# A nanobody against signal peptidase I

The target was signal peptidase I from Actinomycetes, possibly a single domain of it: MAWWIRVTVRGHSMSPTLHDGQRLVARRLRRHPRRGDVIVFRVPDDELPHRIKRVAAVAGDPLPDWLAPALPGLSHVPPGHVAVVGDNPRSQDSRQLGLVDCRDVLGRVPGT

The starting binder was a nanobody of 112 residues: EVQLVESGGGLVQAGGSLRLSCVASGITLSDDDVAWYRQPPGNERDWVATIYKSDTEYADSVKGRFTVSRDNAKNTLYLQMNSLEPEDTATYYCWDDDRRIWGQGTLVTVSS

Folding the sequences together gives this model.
Amino acid sequence: MAWWIRVTVRGHSMSPTLHDGQRLVARRLRRHPRRGDVIVFRVPDDELPHRIKRVAAVAGDPLPDWLAPALPGLSHVPPGHVAVVGDNPRSQDSRQLGLVDCRDVLGRVPGT
Amino acid sequence: EVQLVESGGGLVQAGGSLRLSCVASGITLSDDDVAWYRQPPGNERDWVATIYKSDTEYADSVKGRFTVSRDNAKNTLYLQMNSLEPEDTATYYCWDDDRRIWGQGTLVTVSS
Repeated sequence: MAWWIRVTVRGHSMSPTLHDGQRLVARRLRRHPRRGDVIVFRVPDDELPHRIKRVAAVAGDPLPDWLAPALPGLSHVPPGHVAVVGDNPRSQDSRQLGLVDCRDVLGRVPGT
Repeated sequence: EVQLVESGGGLVQAGGSLRLSCVASGITLSDDDVAWYRQPPGNERDWVATIYKSDTEYADSVKGRFTVSRDNAKNTLYLQMNSLEPEDTATYYCWDDDRRIWGQGTLVTVSS
């Protein structure tokens, strides 16, 4: 599968946009993620094969106000990174996960 | 104006066949990542099949029964649906991922 990956949604972090157990296809990136993209990415040393979150900020953006206190000494999203958030307000985001290295992004979920 | 227009839906008995068409206007599909999705009544929109260049992929539930193809001269995406089952009942949408646009949908009803 050269251009796509198959993904099964686990958990409720993207509720109501995506639901637990939903099977979908993600597009492998041909460009850096944009704000609002829903991305599938690896977290190093995580037991889960991937996580799914929405891009809140991209390289060069100022850190969102809700994120800046968790990353002291950083004012902007550095090159090659994005900040992420779940559509479910109770979910983990970059405050817990940190910034996502774009090299760890497996793909983007279309139609979201 | 840019649009995708699906057609070919209707009522068919289980075991039957239908061919859906998605005609693009205002854009050229030939090099785009294009796909079929479906939304069963009361459910979320699910991926069905995708085509990019000469490569295709299918959801497990339709593999072997459905075939996606593209006619570049007619600027049209097709979905040939064989051995239809009641579970295939849905509104079928085409999606152009490069342009991030949906068609209006065409209803397929499969009776037992």

Residues are numbered sequentially along each chain, not by an antibody scheme. Nothing was measured in the laboratory: structures and outcomes alike were computed.

The site combined exposed nonpolar groups with abundant positive charge. The target's strands presented Trp4, Leu24 and Val25 among Arg6, Arg23, Arg27 and Arg108, and a loop supplied Pro110 and Gly111. The binder's CDR1 and CDR2 loops met target Trp4, while CDR3 reached toward target Arg108. Each candidate carried binder mutations made on the best design so far.

## The binder loops around target Trp4 and Arg6

Following mutation of tyrosine 52 to tryptophan and aspartate 98 to alanine, the binder was predicted to bind far less tightly. Binder Tyr52 had rested against target Trp3, Trp4 and Arg30, and binder Asp98 had paired with that arginine. The candidate could not be placed reliably, so added bulk and lost charge both remained possible causes.

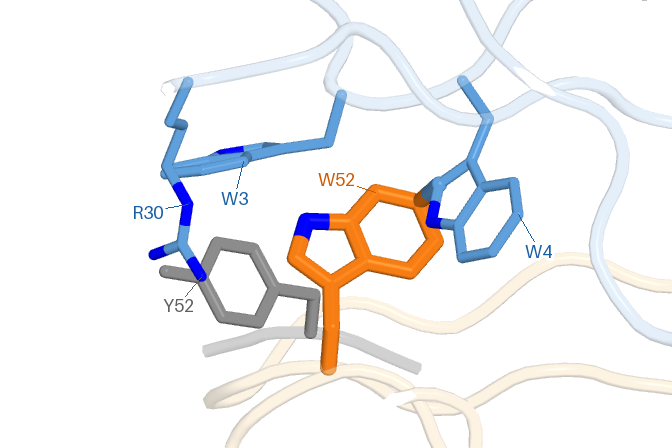
Tyrosine 52 to tryptophan, with the old side chain gray, the new one orange, and target Trp3, Trp4 and Arg30 blue. Dashes in these pictures mark polar contacts in a single prediction; only those that persist from model to model count as bonds in the text.

When alanine 35 to asparagine and tyrosine 58 to tryptophan were introduced, the computed verdict was severe impairment. Binder Ala35 had made no steady contact, and Tyr58 had only a backbone hydrogen bond with target Arg6. No dependable complex emerged, and the old contacts did not explain the loss.

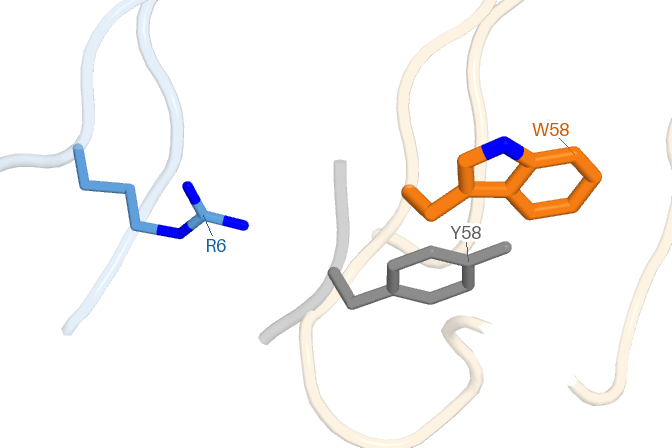
Tyrosine 58 to tryptophan, beside target Arg6.

With glutamate 57 to serine and tryptophan 95 to histidine, predicted binding deteriorated. Binder Glu57 had touched target Trp4 and formed a salt bridge with Arg6, while binder Trp95 had covered target Pro110 and Gly111. The smaller replacements may have covered less surface, though their placement was uncertain.

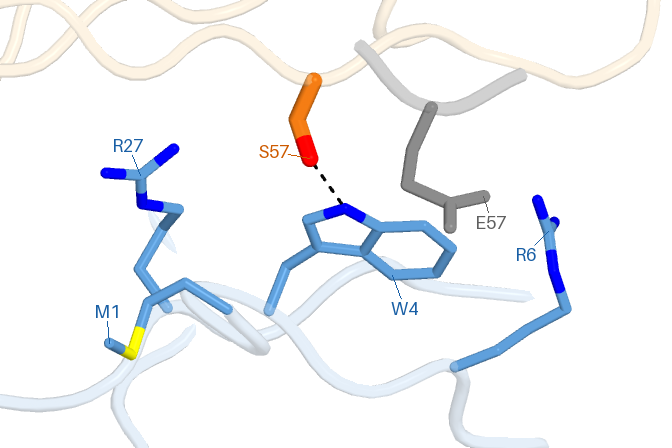
Glutamate 57 to serine, near target Trp4, Arg6 and Arg27.

For aspartate 33 to glycine, aspartate 55 to glutamate and glutamate 57 to phenylalanine, the prediction was weakened binding. Binder Asp33 had bonded to target Trp4 and Arg27, and binder Asp55 to target Trp3. The acids that paired with target Arg27 and Arg6 were both removed, but without a trustworthy structure the cause stayed open.

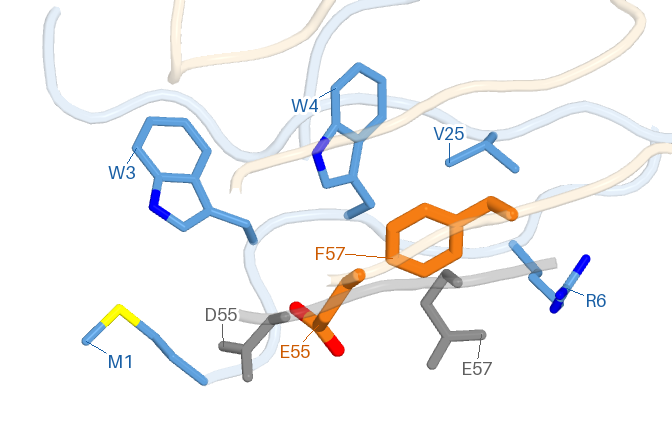
Glutamate 57 to phenylalanine and aspartate 55 to glutamate, with target Trp3, Trp4, Arg6 and Val25.

The candidate carrying glutamate 57 to valine and aspartate 97 to asparagine had lower predicted affinity. Binder Asp97 had bridged target Arg27 and Arg108. The new geometry was unresolved, but neither neutral replacement could offer a salt bridge to this basic surface.

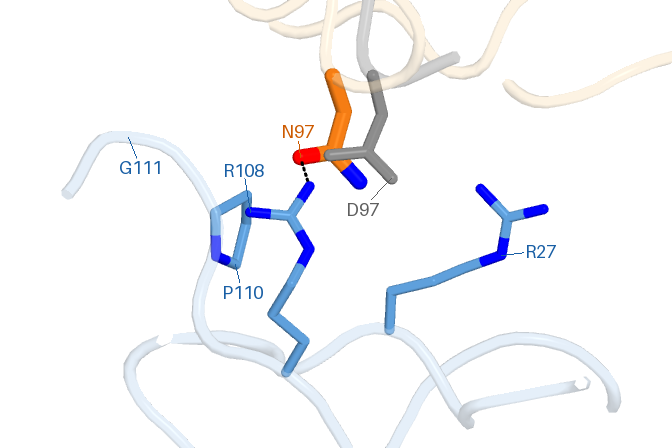
Aspartate 97 to asparagine, among target Arg27, Arg108, Pro110 and Gly111.

After tyrosine 52 to serine and tyrosine 58 to alanine, the binder was expected to bind much less tightly. Two rings were removed, one of which had lain against target Trp3, Trp4 and Arg30. No reliable arrangement showed which loss mattered.

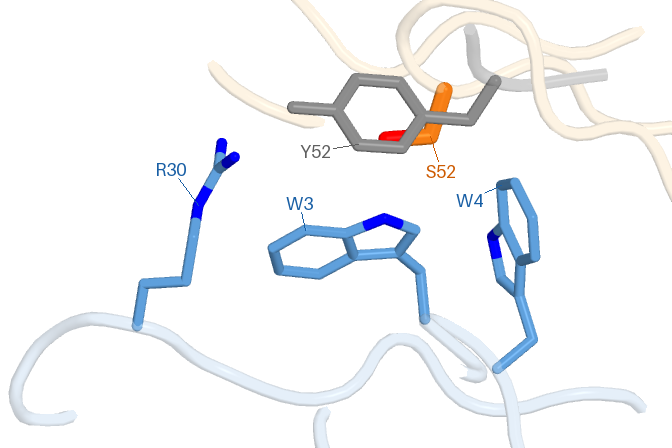
Tyrosine 52 to serine, with target Trp3, Trp4 and Arg30.

When threonine 50 to valine and glutamate 57 to methionine were introduced, the computed verdict was improvement. Binder Val50 kept the contact with target Trp4. Binder Met57 gave up the salt bridge but lay across target Trp4, Arg6 and Val25, and binder Trp47 gained target Leu24. More continuous nonpolar packing plausibly outweighed the lost charge. Both mutations were carried forward.

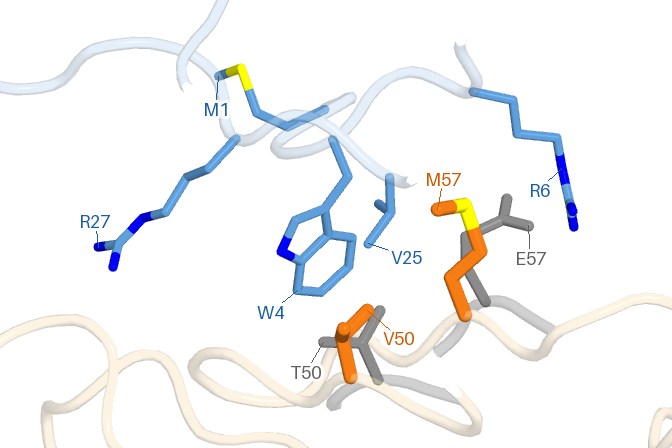
Glutamate 57 to methionine and threonine 50 to valine, with target Trp4, Arg6 and Val25.

With valine 50 to threonine and methionine 57 to leucine, modelled binding deteriorated relative to the best design so far. Binder Thr50 still met target Trp4, but the branched Leu57 reached only target Trp4 and Val25, missing Arg6. Binder Trp47 also lost target Leu24, and binder Asp60 its salt bridge to target Arg6, suggesting a looser fit.

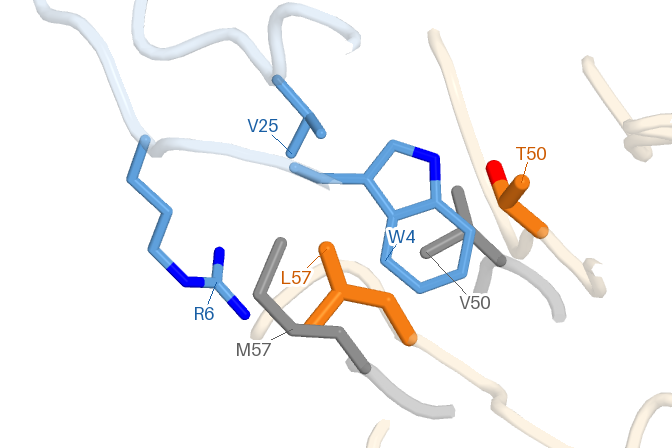
Methionine 57 to leucine and valine 50 to threonine, with target Trp4, Arg6 and Val25.

## Target Arg27 and the neighbouring tryptophans

For valine 50 to serine, aspartate 97 to lysine and arginine 100 to proline, the prediction was greatly weakened binding. No credible complex was found. Lysine may have repelled target Arg27 and Arg108, proline could not retain the salt bridge to target Asp37, and serine offered target Trp4 less nonpolar surface.

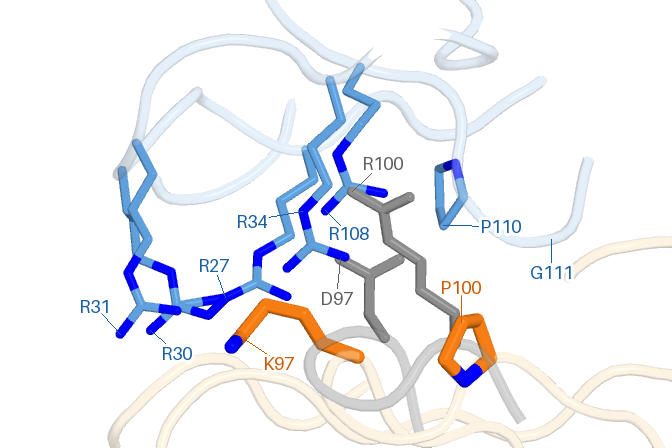
Arginine 100 to proline and aspartate 97 to lysine, laid onto the earlier design's pose, near target Arg27, Arg34 and Arg108.

The candidate with aspartate 33 to glutamate and threonine 56 to arginine had much lower predicted affinity. Binder Glu33 kept the bonds to target Trp4 and Arg27, and position 56 still only grazed Trp4. Binder Trp47 lost target Arg6 and Leu24, although binder Glu44 gained a hydrogen bond to target His19. The longer acid or added positive charge may have shifted the fit.

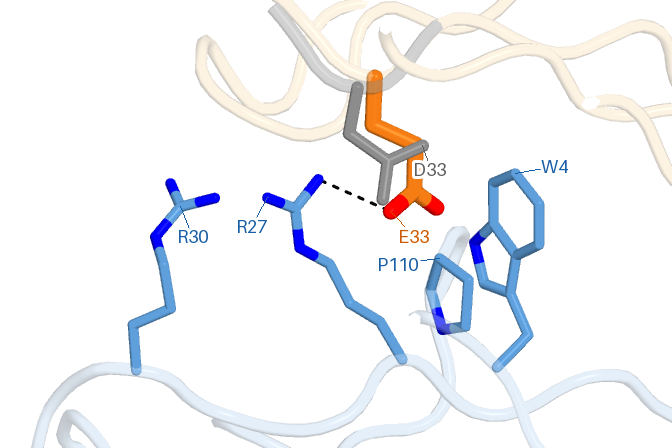
Aspartate 33 to glutamate, with target Trp4, Arg27 and Arg30.

Following aspartate 31 to asparagine and valine 50 to threonine, the binder was predicted to bind less tightly. Position 31 had no lasting contact in either form, and position 50 stayed against target Trp4. Binder Trp47 again lost target Leu24, hinting that valine supported that packing in this background.

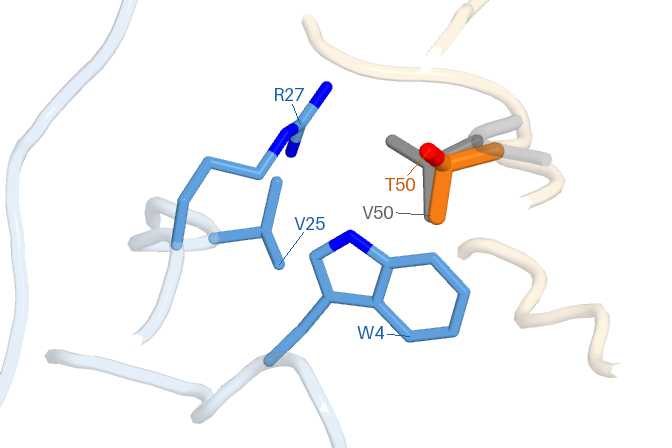
Valine 50 to threonine, with target Trp4, Val25 and Arg27.

When aspartate 33 to glycine, tyrosine 52 to glycine and methionine 57 to phenylalanine were introduced, the computed verdict was improvement. The glycines gave up bonds to target Trp4, Arg27 and Arg30, and binder Phe57 settled against target Trp4 and Ile5. Binder Asp32 gained hydrogen bonds to target Trp3 and Trp4 as binder Asp55 let go of both. Removing side chains apparently let these tryptophans sit differently.

All three mutations were carried forward. Binder Gly33 and Phe57 had earlier appeared in a losing candidate that retained Tyr52, so their value probably depended on their neighbours.

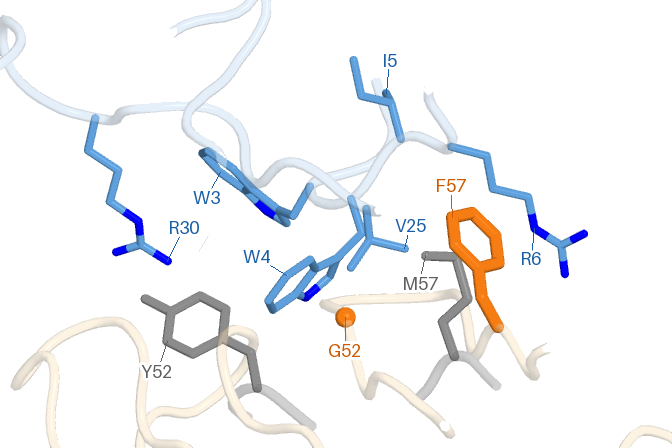
Methionine 57 to phenylalanine and tyrosine 52 to glycine, with target Trp3, Trp4, Ile5 and Arg30.

With glycine 33 to threonine and phenylalanine 57 to serine, predicted binding deteriorated sharply. Binder Thr33 gained a hydrogen bond to target Arg27, but binder Ser57 lost target Ile5, and binder Asp32 lost its bonds to both target tryptophans. New polar contacts seemed a poor exchange for the ring and the open space.

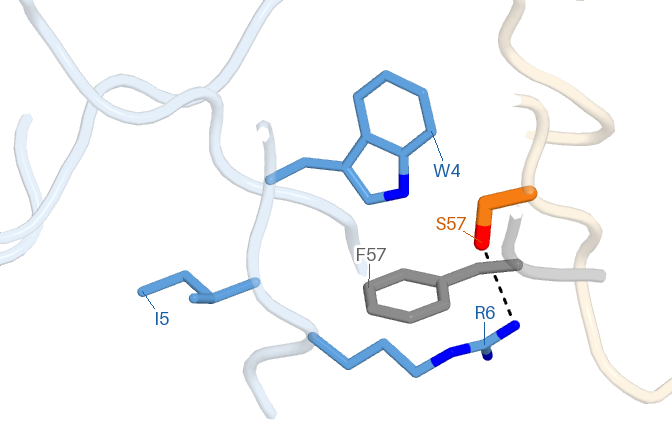
Phenylalanine 57 to serine, with target Trp4, Ile5 and Arg6.

For glycine 33 to alanine and valine 50 to threonine, the prediction was weakened binding. Binder Ala33 pressed against target Trp4 and Arg27, binder Thr50 lacked valine's contact with target Val25, and binder Asp32 again lost its tryptophan bonds. Even a methyl group at position 33 may have intruded, though it was not tested alone.

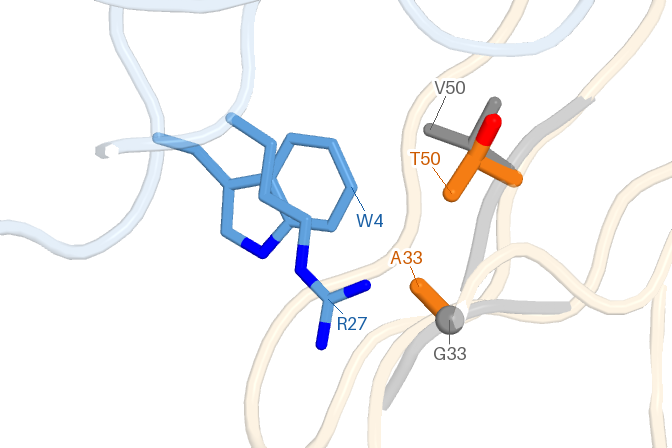
Valine 50 to threonine and glycine 33 to alanine, with the old binder laid onto the new pose, beside target Trp4 and Arg27.

The candidate with aspartate 32 to asparagine and alanine 35 to serine had lower computed affinity. Binder Asp32 had engaged both target tryptophans and formed salt bridges with target Arg27 and Arg30, whereas the amide made only a hydrogen bond to Trp4. Position 35 had scarcely touched the target, making the lost charge the likelier cause.

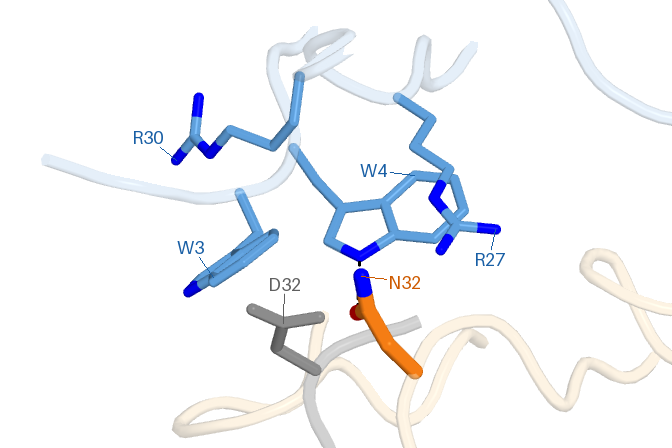
Aspartate 32 to asparagine, among target Trp3, Trp4, Arg27 and Arg30.

## CDR3 and target Arg108

Following aspartate 97 to serine and arginine 100 to asparagine, the binder was expected to bind far less tightly. Hydrogen bonds to target Arg27 and the Gly111 backbone replaced salt bridges to target Arg27, Arg108 and Asp37. Binder Arg100 had sat near the like charges of target Arg34 and Arg108, but any relief of repulsion apparently failed to repay the lost pairs.

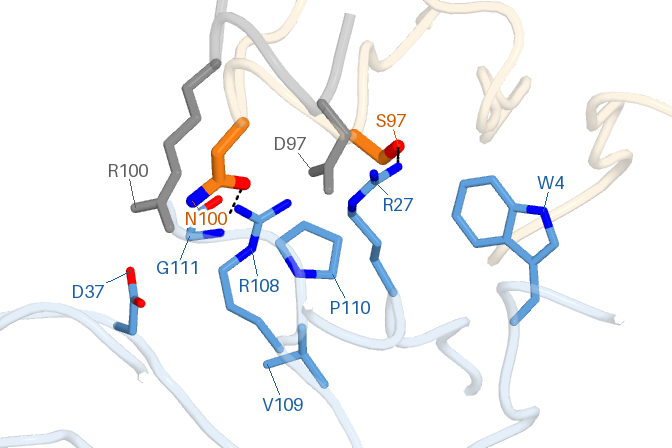
Aspartate 97 to serine and arginine 100 to asparagine, with target Arg27, Asp37, Arg108 and Gly111.

## CDR1 and CDR2 beside target Trp4

When glycine 33 to aspartate and lysine 53 to glycine were introduced, the computed verdict was severe impairment. Binder Asp33 recovered its salt bridge to target Arg27, yet binder Asp32 lost its tryptophan bonds and position 53 nearly lost target Trp3. An attractive charge pair seemed unable to offset the disturbed packing.

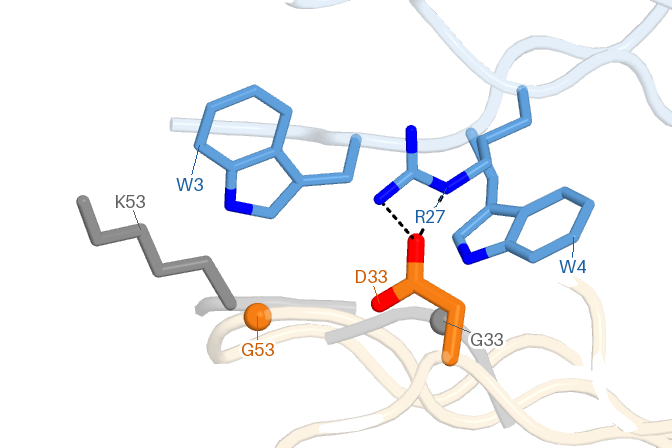
Glycine 33 to aspartate and lysine 53 to glycine, with target Trp3, Trp4 and Arg27.

With glycine 33 to aspartate, valine 50 to threonine and glycine 52 to phenylalanine, modelled binding deteriorated greatly. Both glycines had only brushed target Trp4, while binder Val50 had contacted target Trp4 and Val25. Refilling the space may have crowded the tryptophan, but no dependable structure confirmed this.

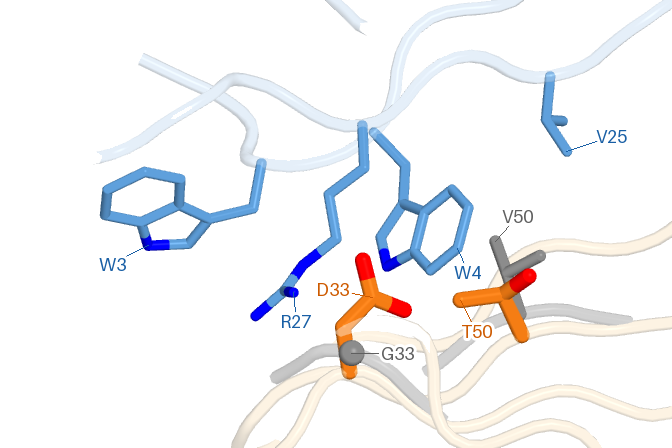
Glycine 33 to aspartate and valine 50 to threonine, laid onto the earlier design's pose, with target Trp3, Trp4, Val25 and Arg27.

For valine 34 to leucine and valine 50 to threonine, the prediction was improved binding. Binder Leu34 made no steady contact where valine had grazed target Trp4, and binder Thr50 kept target Trp4 but lost Val25. Binder Asp32 exchanged its earlier tryptophan contacts for packing and a new hydrogen bond with target Trp4, and binder Tyr37 bonded to the backbone of target Pro110. Since the return to threonine had previously accompanied losses, leucine may have helped indirectly by reshaping CDR1, although neither mutation was isolated. Both were kept.

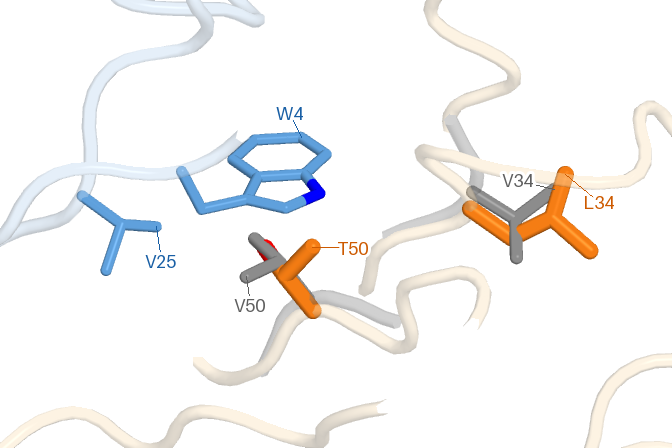
Valine 50 to threonine and valine 34 to leucine, with the old binder laid onto the new pose, beside target Trp4 and Val25.

## The whole interface

That candidate was the best design overall: EVQLVESGGGLVQAGGSLRLSCVASGITLSDDGLAWYRQPPGNERDWVATIGKSDTFYADSVKGRFTVSRDNAKNTLYLQMNSLEPEDTATYYCWDDDRRIWGQGTLVTVSS

It differed from the start at binder Gly33, Leu34, Gly52 and Phe57. Its interface was modelled with confidence, and its predicted binding was far better than that of the starting design.

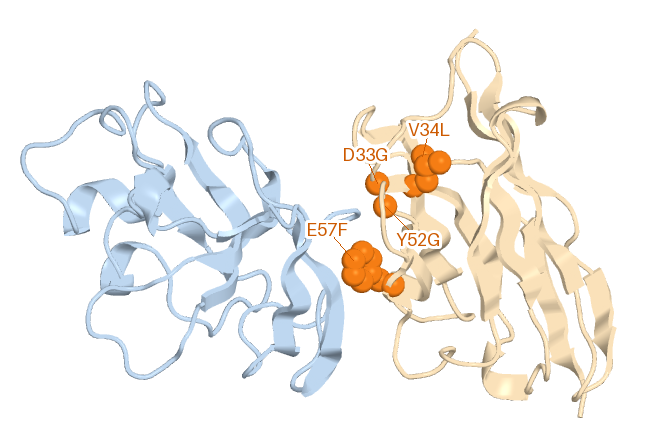
The final complex, with the target pale blue, the binder pale orange, and side chains that differ from the start as orange spheres.

The predictions favored nonpolar cover for the target's strands: phenylalanine at binder position 57, or methionine in the earlier setting, over target Trp4, Arg6 and Val25, with binder Trp47 against target Leu24 and Val25. They also favored room around target Trp4, provided by glycines at binder positions 33 and 52 together. Position 50 suited valine or threonine depending on context, with threonine favored alongside binder Leu34.

Around that core, the favored design set binder Asp32, Asp97 and Asp98 against target Arg27, with Asp97 also reaching target Arg108. Binder Asp60 paired with target Arg23, binder Arg100 paired with target Asp37, and binder Tyr37, Trp95 and Trp102 covered target Gly111. Although mutations were always tested in combination, the predictions argued against neutralizing or reversing the acids at binder positions 32 and 97, placing a small polar residue at 57, replacing Tyr58 or Arg100, and refilling position 33 once the space had opened.